The target is an ester cyclase from a Chloroflexia bacterium.

Target sequence: MSNHTQATDQSVHHMELFRKVVEDGFTRANFTVIDEIVAPHIAEHQAGMGQGPAGVKGAISYLHSVFPDFTLTVEDMTCDGDKVWSRLRARGTHDGPHMGIPPTGRQIDITVFDICRFEDGMMVEHWGVPDRFTILEQLGMLPTPQTAGT

Starting minibinder sequence: DDPDDEVAADEAGFPLEYLILGLQVLARVAEVEAQGDLDPEEERKARRARRLGRRYLRAFFEAERRQ

Predicted starting complex, target first:
Amino acid sequence: MSNHTQATDQSVHHMELFRKVVEDGFTRANFTVIDEIVAPHIAEHQAGMGQGPAGVKGAISYLHSVFPDFTLTVEDMTCDGDKVWSRLRARGTHDGPHMGIPPTGRQIDITVFDICRFEDGMMVEHWGVPDRFTILEQLGMLPTPQTAGT
Amino acid sequence: DDPDDEVAADEAGFPLEYLILGLQVLARVAEVEAQGDLDPEEERKARRARRLGRRYLRAFFEAERRQ
């Protein structure tokens, strides 16, 4: 949702905090932003994410170890009540080992859907769904159907 | 199970997302194998993908077995 129609100050603020976590936190690996915005007892629903701010920092560190040029950007977002709903774009070059897979040099460019609940300027609950199947396809880990592979 | 959010998160075990991913990977392998005429590189990819899909499923069922 574009915010030119008098969204509440709190909704605008939460969307700006969310963008900072995505673009400063994840893209630039700025852990200070994570400590400032992610609540210590954040309720995490994404498979594979560790708990709390330490879990978020762990995910950032891992992503940059696999994809040193990793970026995560907000493509679209809206705020409904206390939740920011978003479509993100994740990109990177597979230059580090990933779950026993040697680096392939291939690039990923995928969609992530993300929801964060905010309470008093803190991120207190998170759902994230990256397109993991497309990652496997882009990294060349899946065989190609003849009609799809031409 | 305990309704505390931190304990519940640790006790969730294998997330359903990996079951679905495993099934998607195996379905892609089945689709490609049904078309036939795979060259050796595509056969190797199919074997690797099958192992990966089975690994995701195994992790899900191991977590389910813990009760």

All structures and binding effects here are computational predictions, not experimental measurements.

## Mutant 1

Y18D/Q35Y/K45M/R55E likely makes a far poorer binder than the starting design, which remains the baseline. In that design, binder Tyr18 rests on target Ala47, Gln35 hydrogen-bonds to the target's Gln146 backbone, and Lys45 lies against target Leu142 and Pro143. The mutant cannot be placed reliably, so the responsible replacement is unknown.

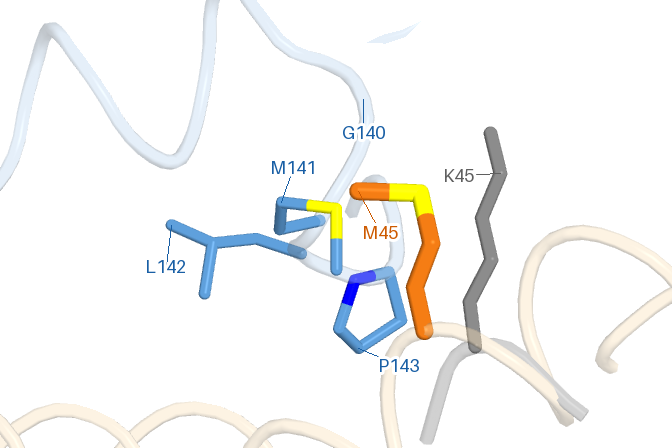
K45M overlaid on the earlier pose near target Leu142 and Pro143, with the old side chain gray, the new one orange and target residues blue. Throughout, dashed lines are the polar contacts of just the one model drawn; some don't hold up in repeat predictions, and the text doesn't count them.

## Mutant 2

After Q24K/R28Y/V29R/Y56W, the binder is predicted to show a large loss in affinity. Baseline Arg28 touches target Phe133, Pro143 and Pro145, forms a salt bridge with Glu137 and hydrogen-bonds to the Pro143 backbone. Tyrosine cannot keep that bridge, while V29R puts a charge where valine met target Pro143. Either could hurt, but no dependable pose emerges.

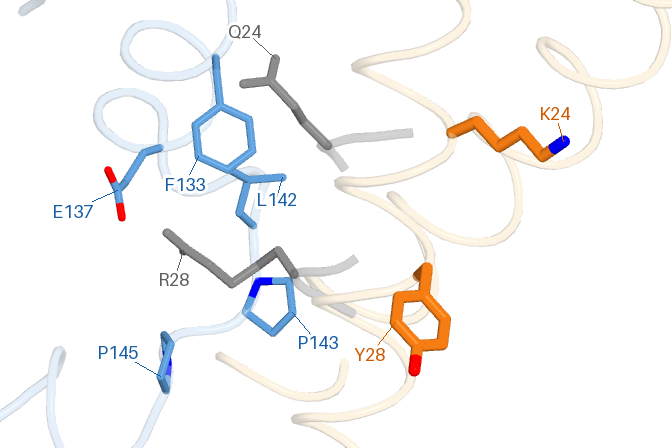
R28Y and Q24K overlaid on the earlier pose, with target Phe133, Glu137 and Pro143.

## Mutant 3

For A9P/A12V/E42T/K45I, the computed result is a gain in binding, and it becomes the baseline. Binder Ile45 keeps lysine's contacts with target Leu142 and Pro143, plausibly suiting that nonpolar surface better. Binder Thr42 gives up glutamate's hydrogen bond to the target's Thr144 backbone, while Pro9 and Val12 make no lasting contact. No single replacement can be credited.

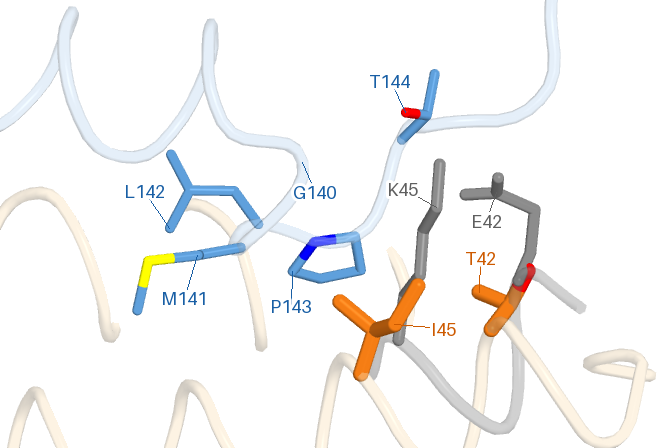
K45I and E42T beside target Leu142, Pro143 and Thr144.

## Mutant 4

R28W/Q35T is expected to bind far more weakly than the baseline. Tryptophan lacks the charge that paired binder Arg28 with target Glu137, and threonine may be too short to reach the target's Gln146 backbone. Both explanations are inferences, since the mutant's placement is uncertain.

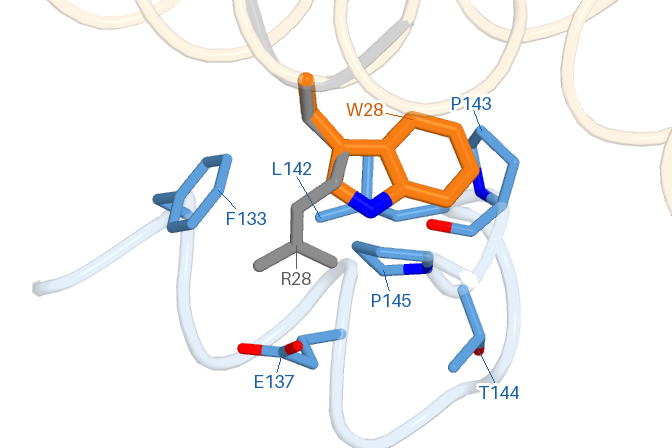
R28W overlaid on the earlier pose, with target Phe133, Glu137 and Pro143.

## Mutant 5

After Y18L/L21Y/Q24Y/D37F, predicted affinity falls steeply. In the baseline, binder Leu21 sits against target Arg132 and Phe133, and binder Gln24 shares that phenylalanine. Two tyrosines might crowd this part of the first helix, though without a trustworthy pose their effect cannot be separated from that of the other replacements.

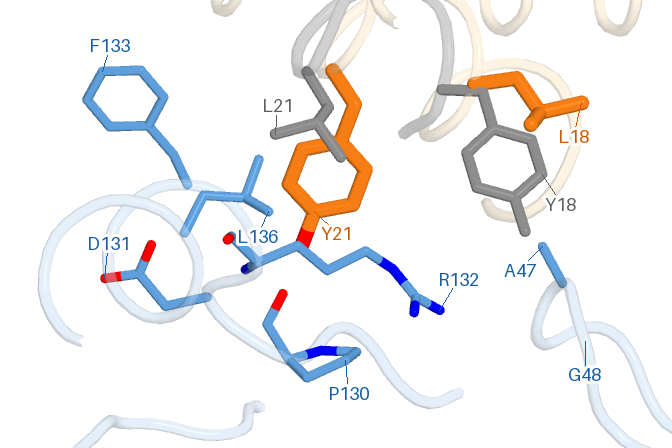
L21Y and Y18L overlaid on the earlier pose, with target Ala47, Arg132 and Phe133.

## Mutant 6

Modelled binding for E6A/R28K/I45T/A46V shows a loss relative to the baseline. Binder Lys28 touches only target Pro143, losing arginine's salt bridge, backbone hydrogen bond and other packing. Binder Thr45 and Val46 keep their predecessors' partners, and Ala6 loses only a faint contact. This suggests that positive charge alone cannot substitute for arginine's longer reach and flat guanidinium group.

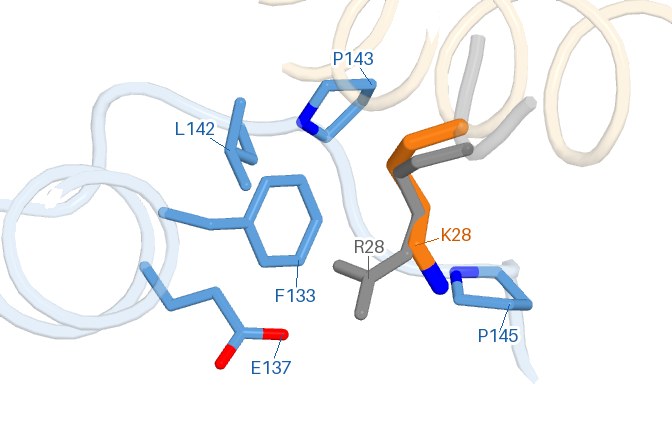
R28K with target Phe133, Glu137 and Pro143.

## Mutant 7

E31A/V32Y is predicted to be a much poorer binder than the baseline. Binder Val32 fits against target Pro143, Thr144 and Pro145, whereas tyrosine meets only Pro143. Binder Ala31 also retains little of glutamate's contact with target Pro145. The first helix seems to lose its hold on this loop, despite new packing between binder Thr42 and target Pro143.

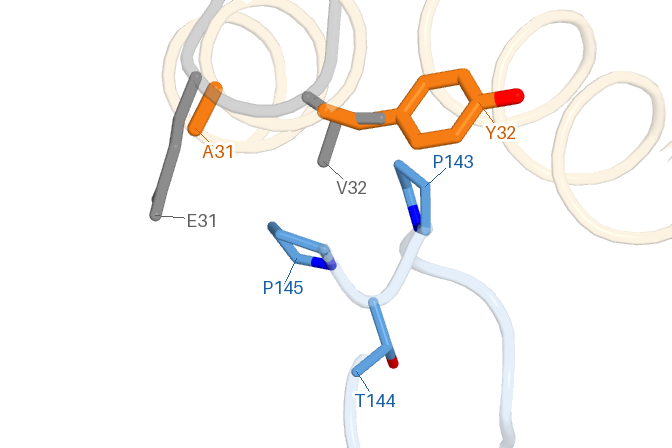
V32Y and E31A with target Pro143, Thr144 and Pro145.

## Mutant 8

After F14M/E17D/Y18F/Q24N, expected affinity is on par with the baseline, which is retained. Binder Met14 still meets target Ala47, Asp17 keeps the salt bridge to target Arg132, and Asn24 stays against target Phe133. Binder Phe18 loses tyrosine's contact with target Ala47, apparently at little cost in this combination.

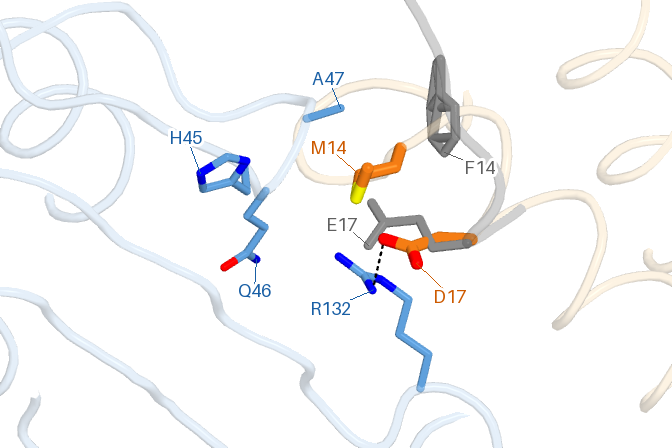
E17D and F14M near target Ala47 and Arg132, with the old binder overlaid on the new pose.

## Mutant 9

For V7K/E31K/T42V, the computed result is a large loss in binding. E31K reverses a binder charge next to target Pro145, and V7K adds one near the target's nonpolar Met99 and Ile101. Binder Thr42 only grazes target Pro143 in the baseline. No reliable complex is obtained, leaving the cause open.

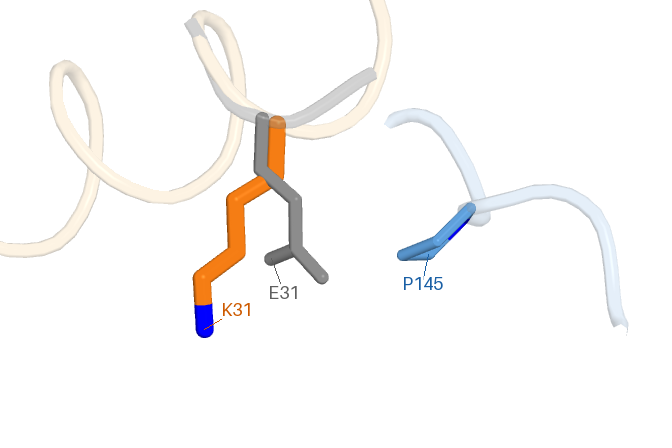
E31K overlaid on the earlier pose beside target Pro145.

## Mutant 10

E6L/G13V/F14S is predicted to bind far better and becomes the baseline. Binder Val13 lies against target Met99 and Arg132, where glycine made no stable contact, while Leu6 and Ser14 touch the target only lightly. New hydrogen bonds join the backbones of binder Val7 and target Gly100, and link binder Asp10 to target Tyr62 and the Met99 backbone. Together, the replacements appear to seat the binder's N-terminal loop on the target.

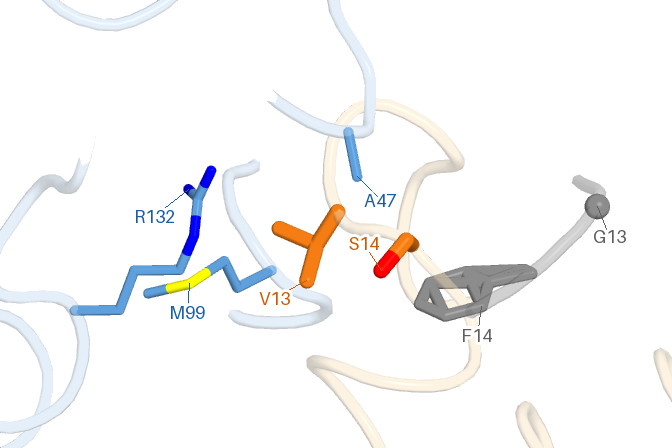
F14S and G13V near target Ala47, Met99 and Arg132, with the old binder overlaid on the new pose.

## Mutant 11

After A8G/R28K/I45V/A46G, the binder is expected to lose much of its affinity, and no convincing pose is found. Binder Arg28 is again replaced, and the side chains at positions 45 and 46 shrink beside target Pro143. The glycines may also loosen the binder's loop and second helix.

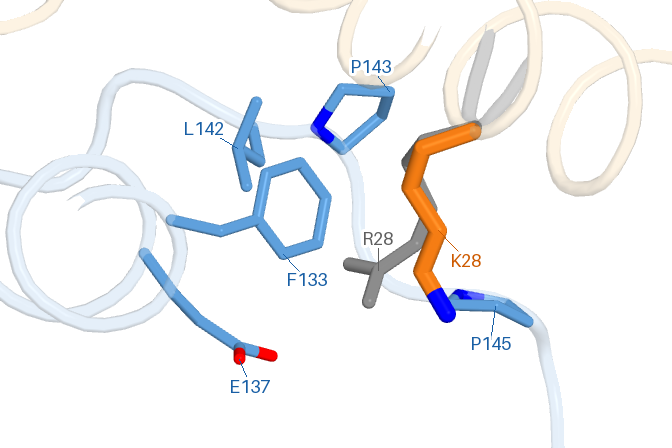
R28K overlaid on the earlier pose, with target Phe133, Glu137 and Pro143.

## Mutant 12

Modelled binding for V7I/L21F/R48K falls below the baseline. Binder Ile7 adds contacts with target Pro97 and Ile101, and Phe21 reaches target Met99. However, binder Lys48 lacks arginine's hydrogen bond to the target's Gly140 backbone, and Arg28 comes off target Phe133. These losses may outweigh the extra nonpolar packing.

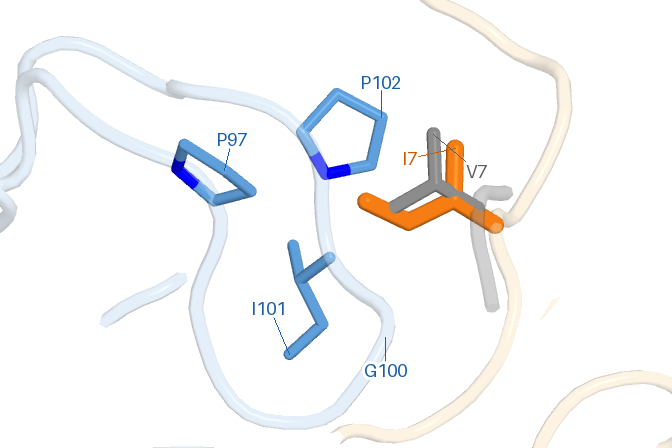
V7I with target Pro97, Gly100 and Ile101.

## Mutant 13

V13L/E31D/Q35M likely gives a poorer binder than the baseline. Binder Leu13 keeps target Arg132 but loses Met99, and the shorter Asp31 no longer holds target Pro145. Binder Met35 still meets that proline but lacks the amide that bonded to the target's Gln146 backbone. Each replacement sheds a contact, so all could contribute.

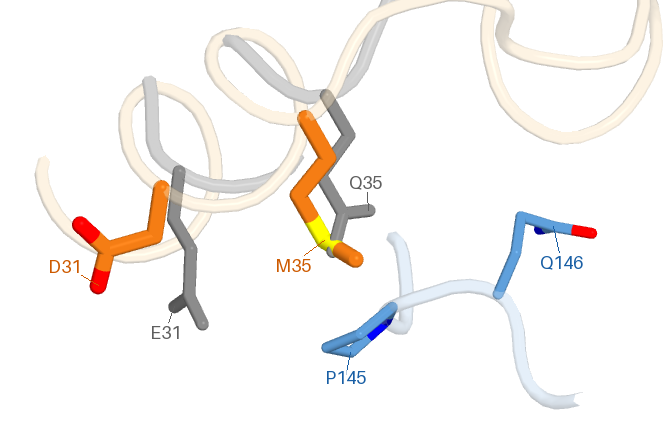
Q35M and E31D with target Pro145 and Gln146.

## Mutant 14

After D2T/V13Q, predicted affinity drops sharply. The polar Gln13 leaves valine's site on target Met99 and Arg132 and only skims the target around Gln46. The binder shifts, breaking the bonds from its Val7 and Asp10 to target Gly100 and Tyr62. Binder position 2 has no persistent contact either way, making V13Q the likelier cause.

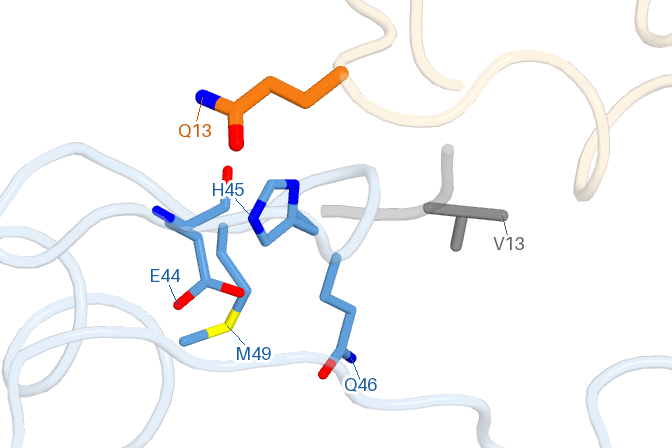
V13Q near target Glu44, His45, Gln46 and Met49, with the old binder overlaid on the new pose.

## Mutant 15

For E31S/A46V, the computed result is a large loss in binding. Binder Ser31 gives up the contact with target Pro145, while Val46 stays on target Pro143. The backbone bond between binder Val7 and target Gly100 also disappears. Lost packing at position 31 or added bulk at 46 could be responsible.

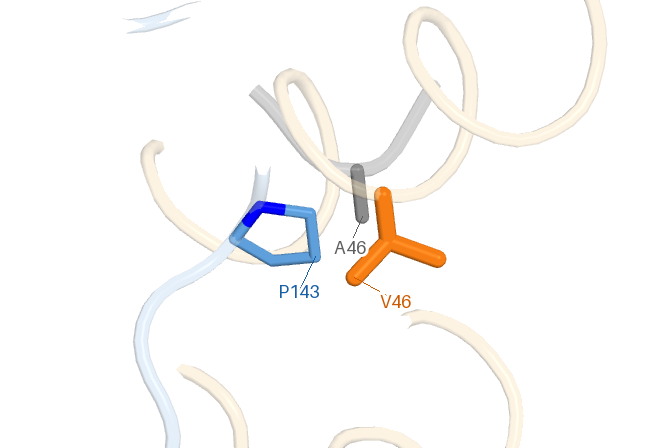
A46V beside target Pro143.

## Mutant 16

L23R/F61E is predicted to be a better binder and becomes the baseline. Neither binder position holds a contact with the target before or after, so the interface does not explain the gain. Charged side chains may simply suit these helical sites better than nonpolar ones.

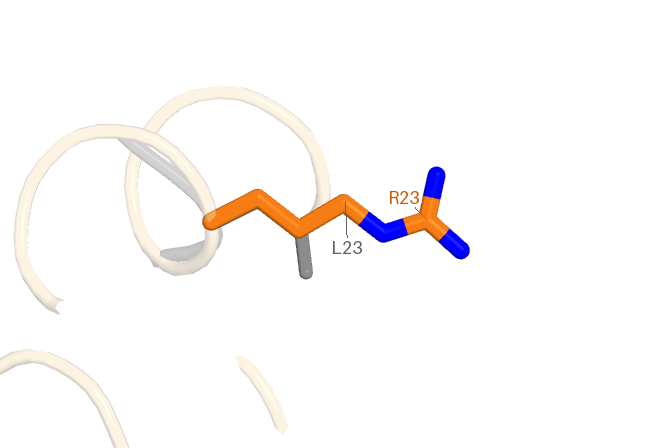
L23R, with no target residue near enough to draw.

## Mutant 17

After S14R/V32T/D37L, expected affinity is far below the baseline. Binder Thr32 keeps target Pro143 and Pro145 but loses Thr144, while Arg14 and Leu37 make little or no contact. The pose moves, and binder Val7 and Asp10 lose their bonds to target Gly100 and Tyr62. New packing by binder Arg48 and Leu52 apparently fails to compensate.

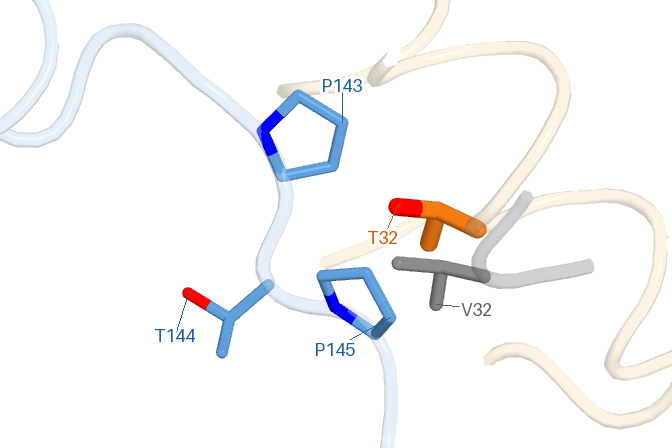
V32T with target Pro143, Thr144 and Pro145.

## Mutant 18

Modelled binding for E17D/R48Q shows a large loss, with no well-defined pose. Baseline Glu17 pairs with target Arg132, while Arg48 bonds to the target's Gly140 backbone and rests on Met141. E17D is tolerated in mutant 8, which points toward R48Q, although the surrounding sequence differs there.

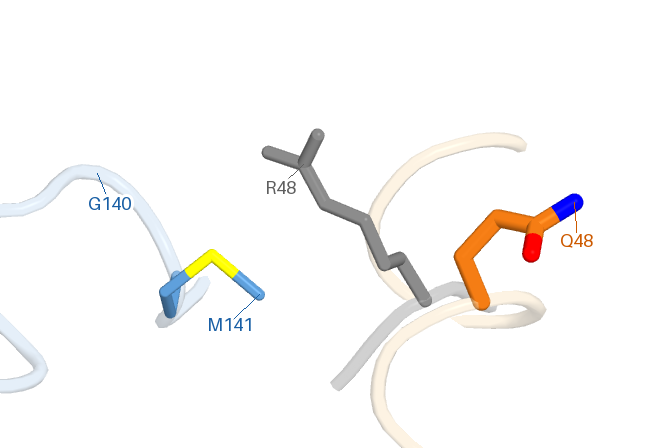
R48Q overlaid on the earlier pose, with target Gly140 and Met141.

## Mutant 19

L6K/V7A/Y56W is expected to bind far more weakly than the baseline. Binder Trp56 keeps tyrosine's hydrogen bond to the target's Met99 backbone and adds packing with Leu136. However, binder Lys6 and Ala7 disengage, and Asp10 loses its bonds to target Tyr62 and Met99. Release of the binder's loop probably outweighs the added helix contacts.

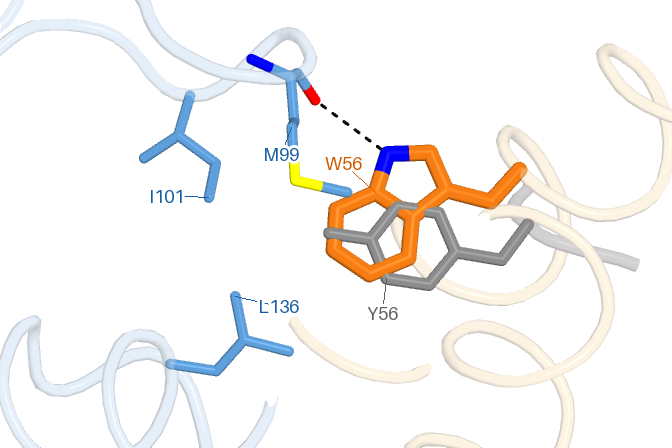
Y56W with target Met99, Ile101 and Leu136.

## What the predictions favor

The best design is mutant 16, predicted to bind far better than the start. It carries A9P/A12V/E42T/K45I, E6L/G13V/F14S and L23R/F61E.

Final sequence: DDPDDLVAPDEVVSPLEYLILGRQVLARVAEVEAQGDLDPETERIARRARRLGRRYLRAFEEAERRQ

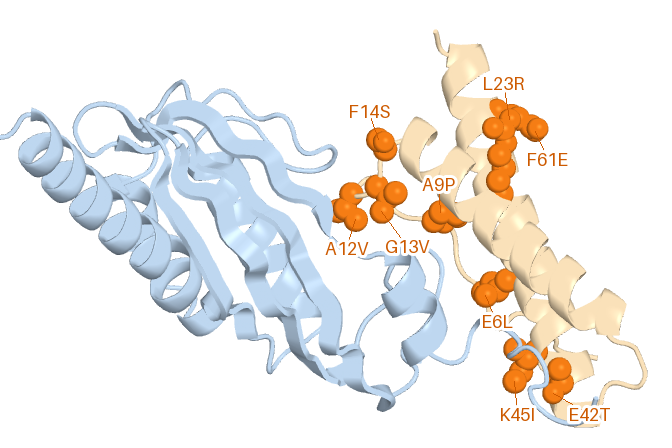
The final complex, with the target pale blue, the binder pale orange and side chains that differ from the start as orange spheres.

The predictions favor a binder that covers the target's loop from Leu142 to Pro145 with compact nonpolar side chains: Val25, Val29, Val32, Ile45 and Ala46. Long polar residues surround them. Binder Arg28 reaches target Glu137 and the Pro143 backbone, Arg48 and Gln35 bond to the target backbone at Gly140 and Gln146, and Glu31 lies against target Pro145. Nearby, binder Glu17 pairs with target Arg132, while Leu21 and Gln24 cover target Phe133.

They also favor an anchored N-terminal loop, with nonpolar binder Val13 against target Met99 and Arg132, Val7 bonded through its backbone to target Gly100, and Asp10 bonded to target Tyr62. Binder Tyr56 adds a hydrogen bond to the target's Met99 backbone.

Because replacements come in groups, individual preferences remain inferences. The predictions argue against replacing binder Arg28 or Arg48, even with lysine, shortening Glu31, removing the Gln35 amide, putting bulky or polar residues at positions 13 and 32, or trading the loop's hydrogen bonds for extra packing elsewhere.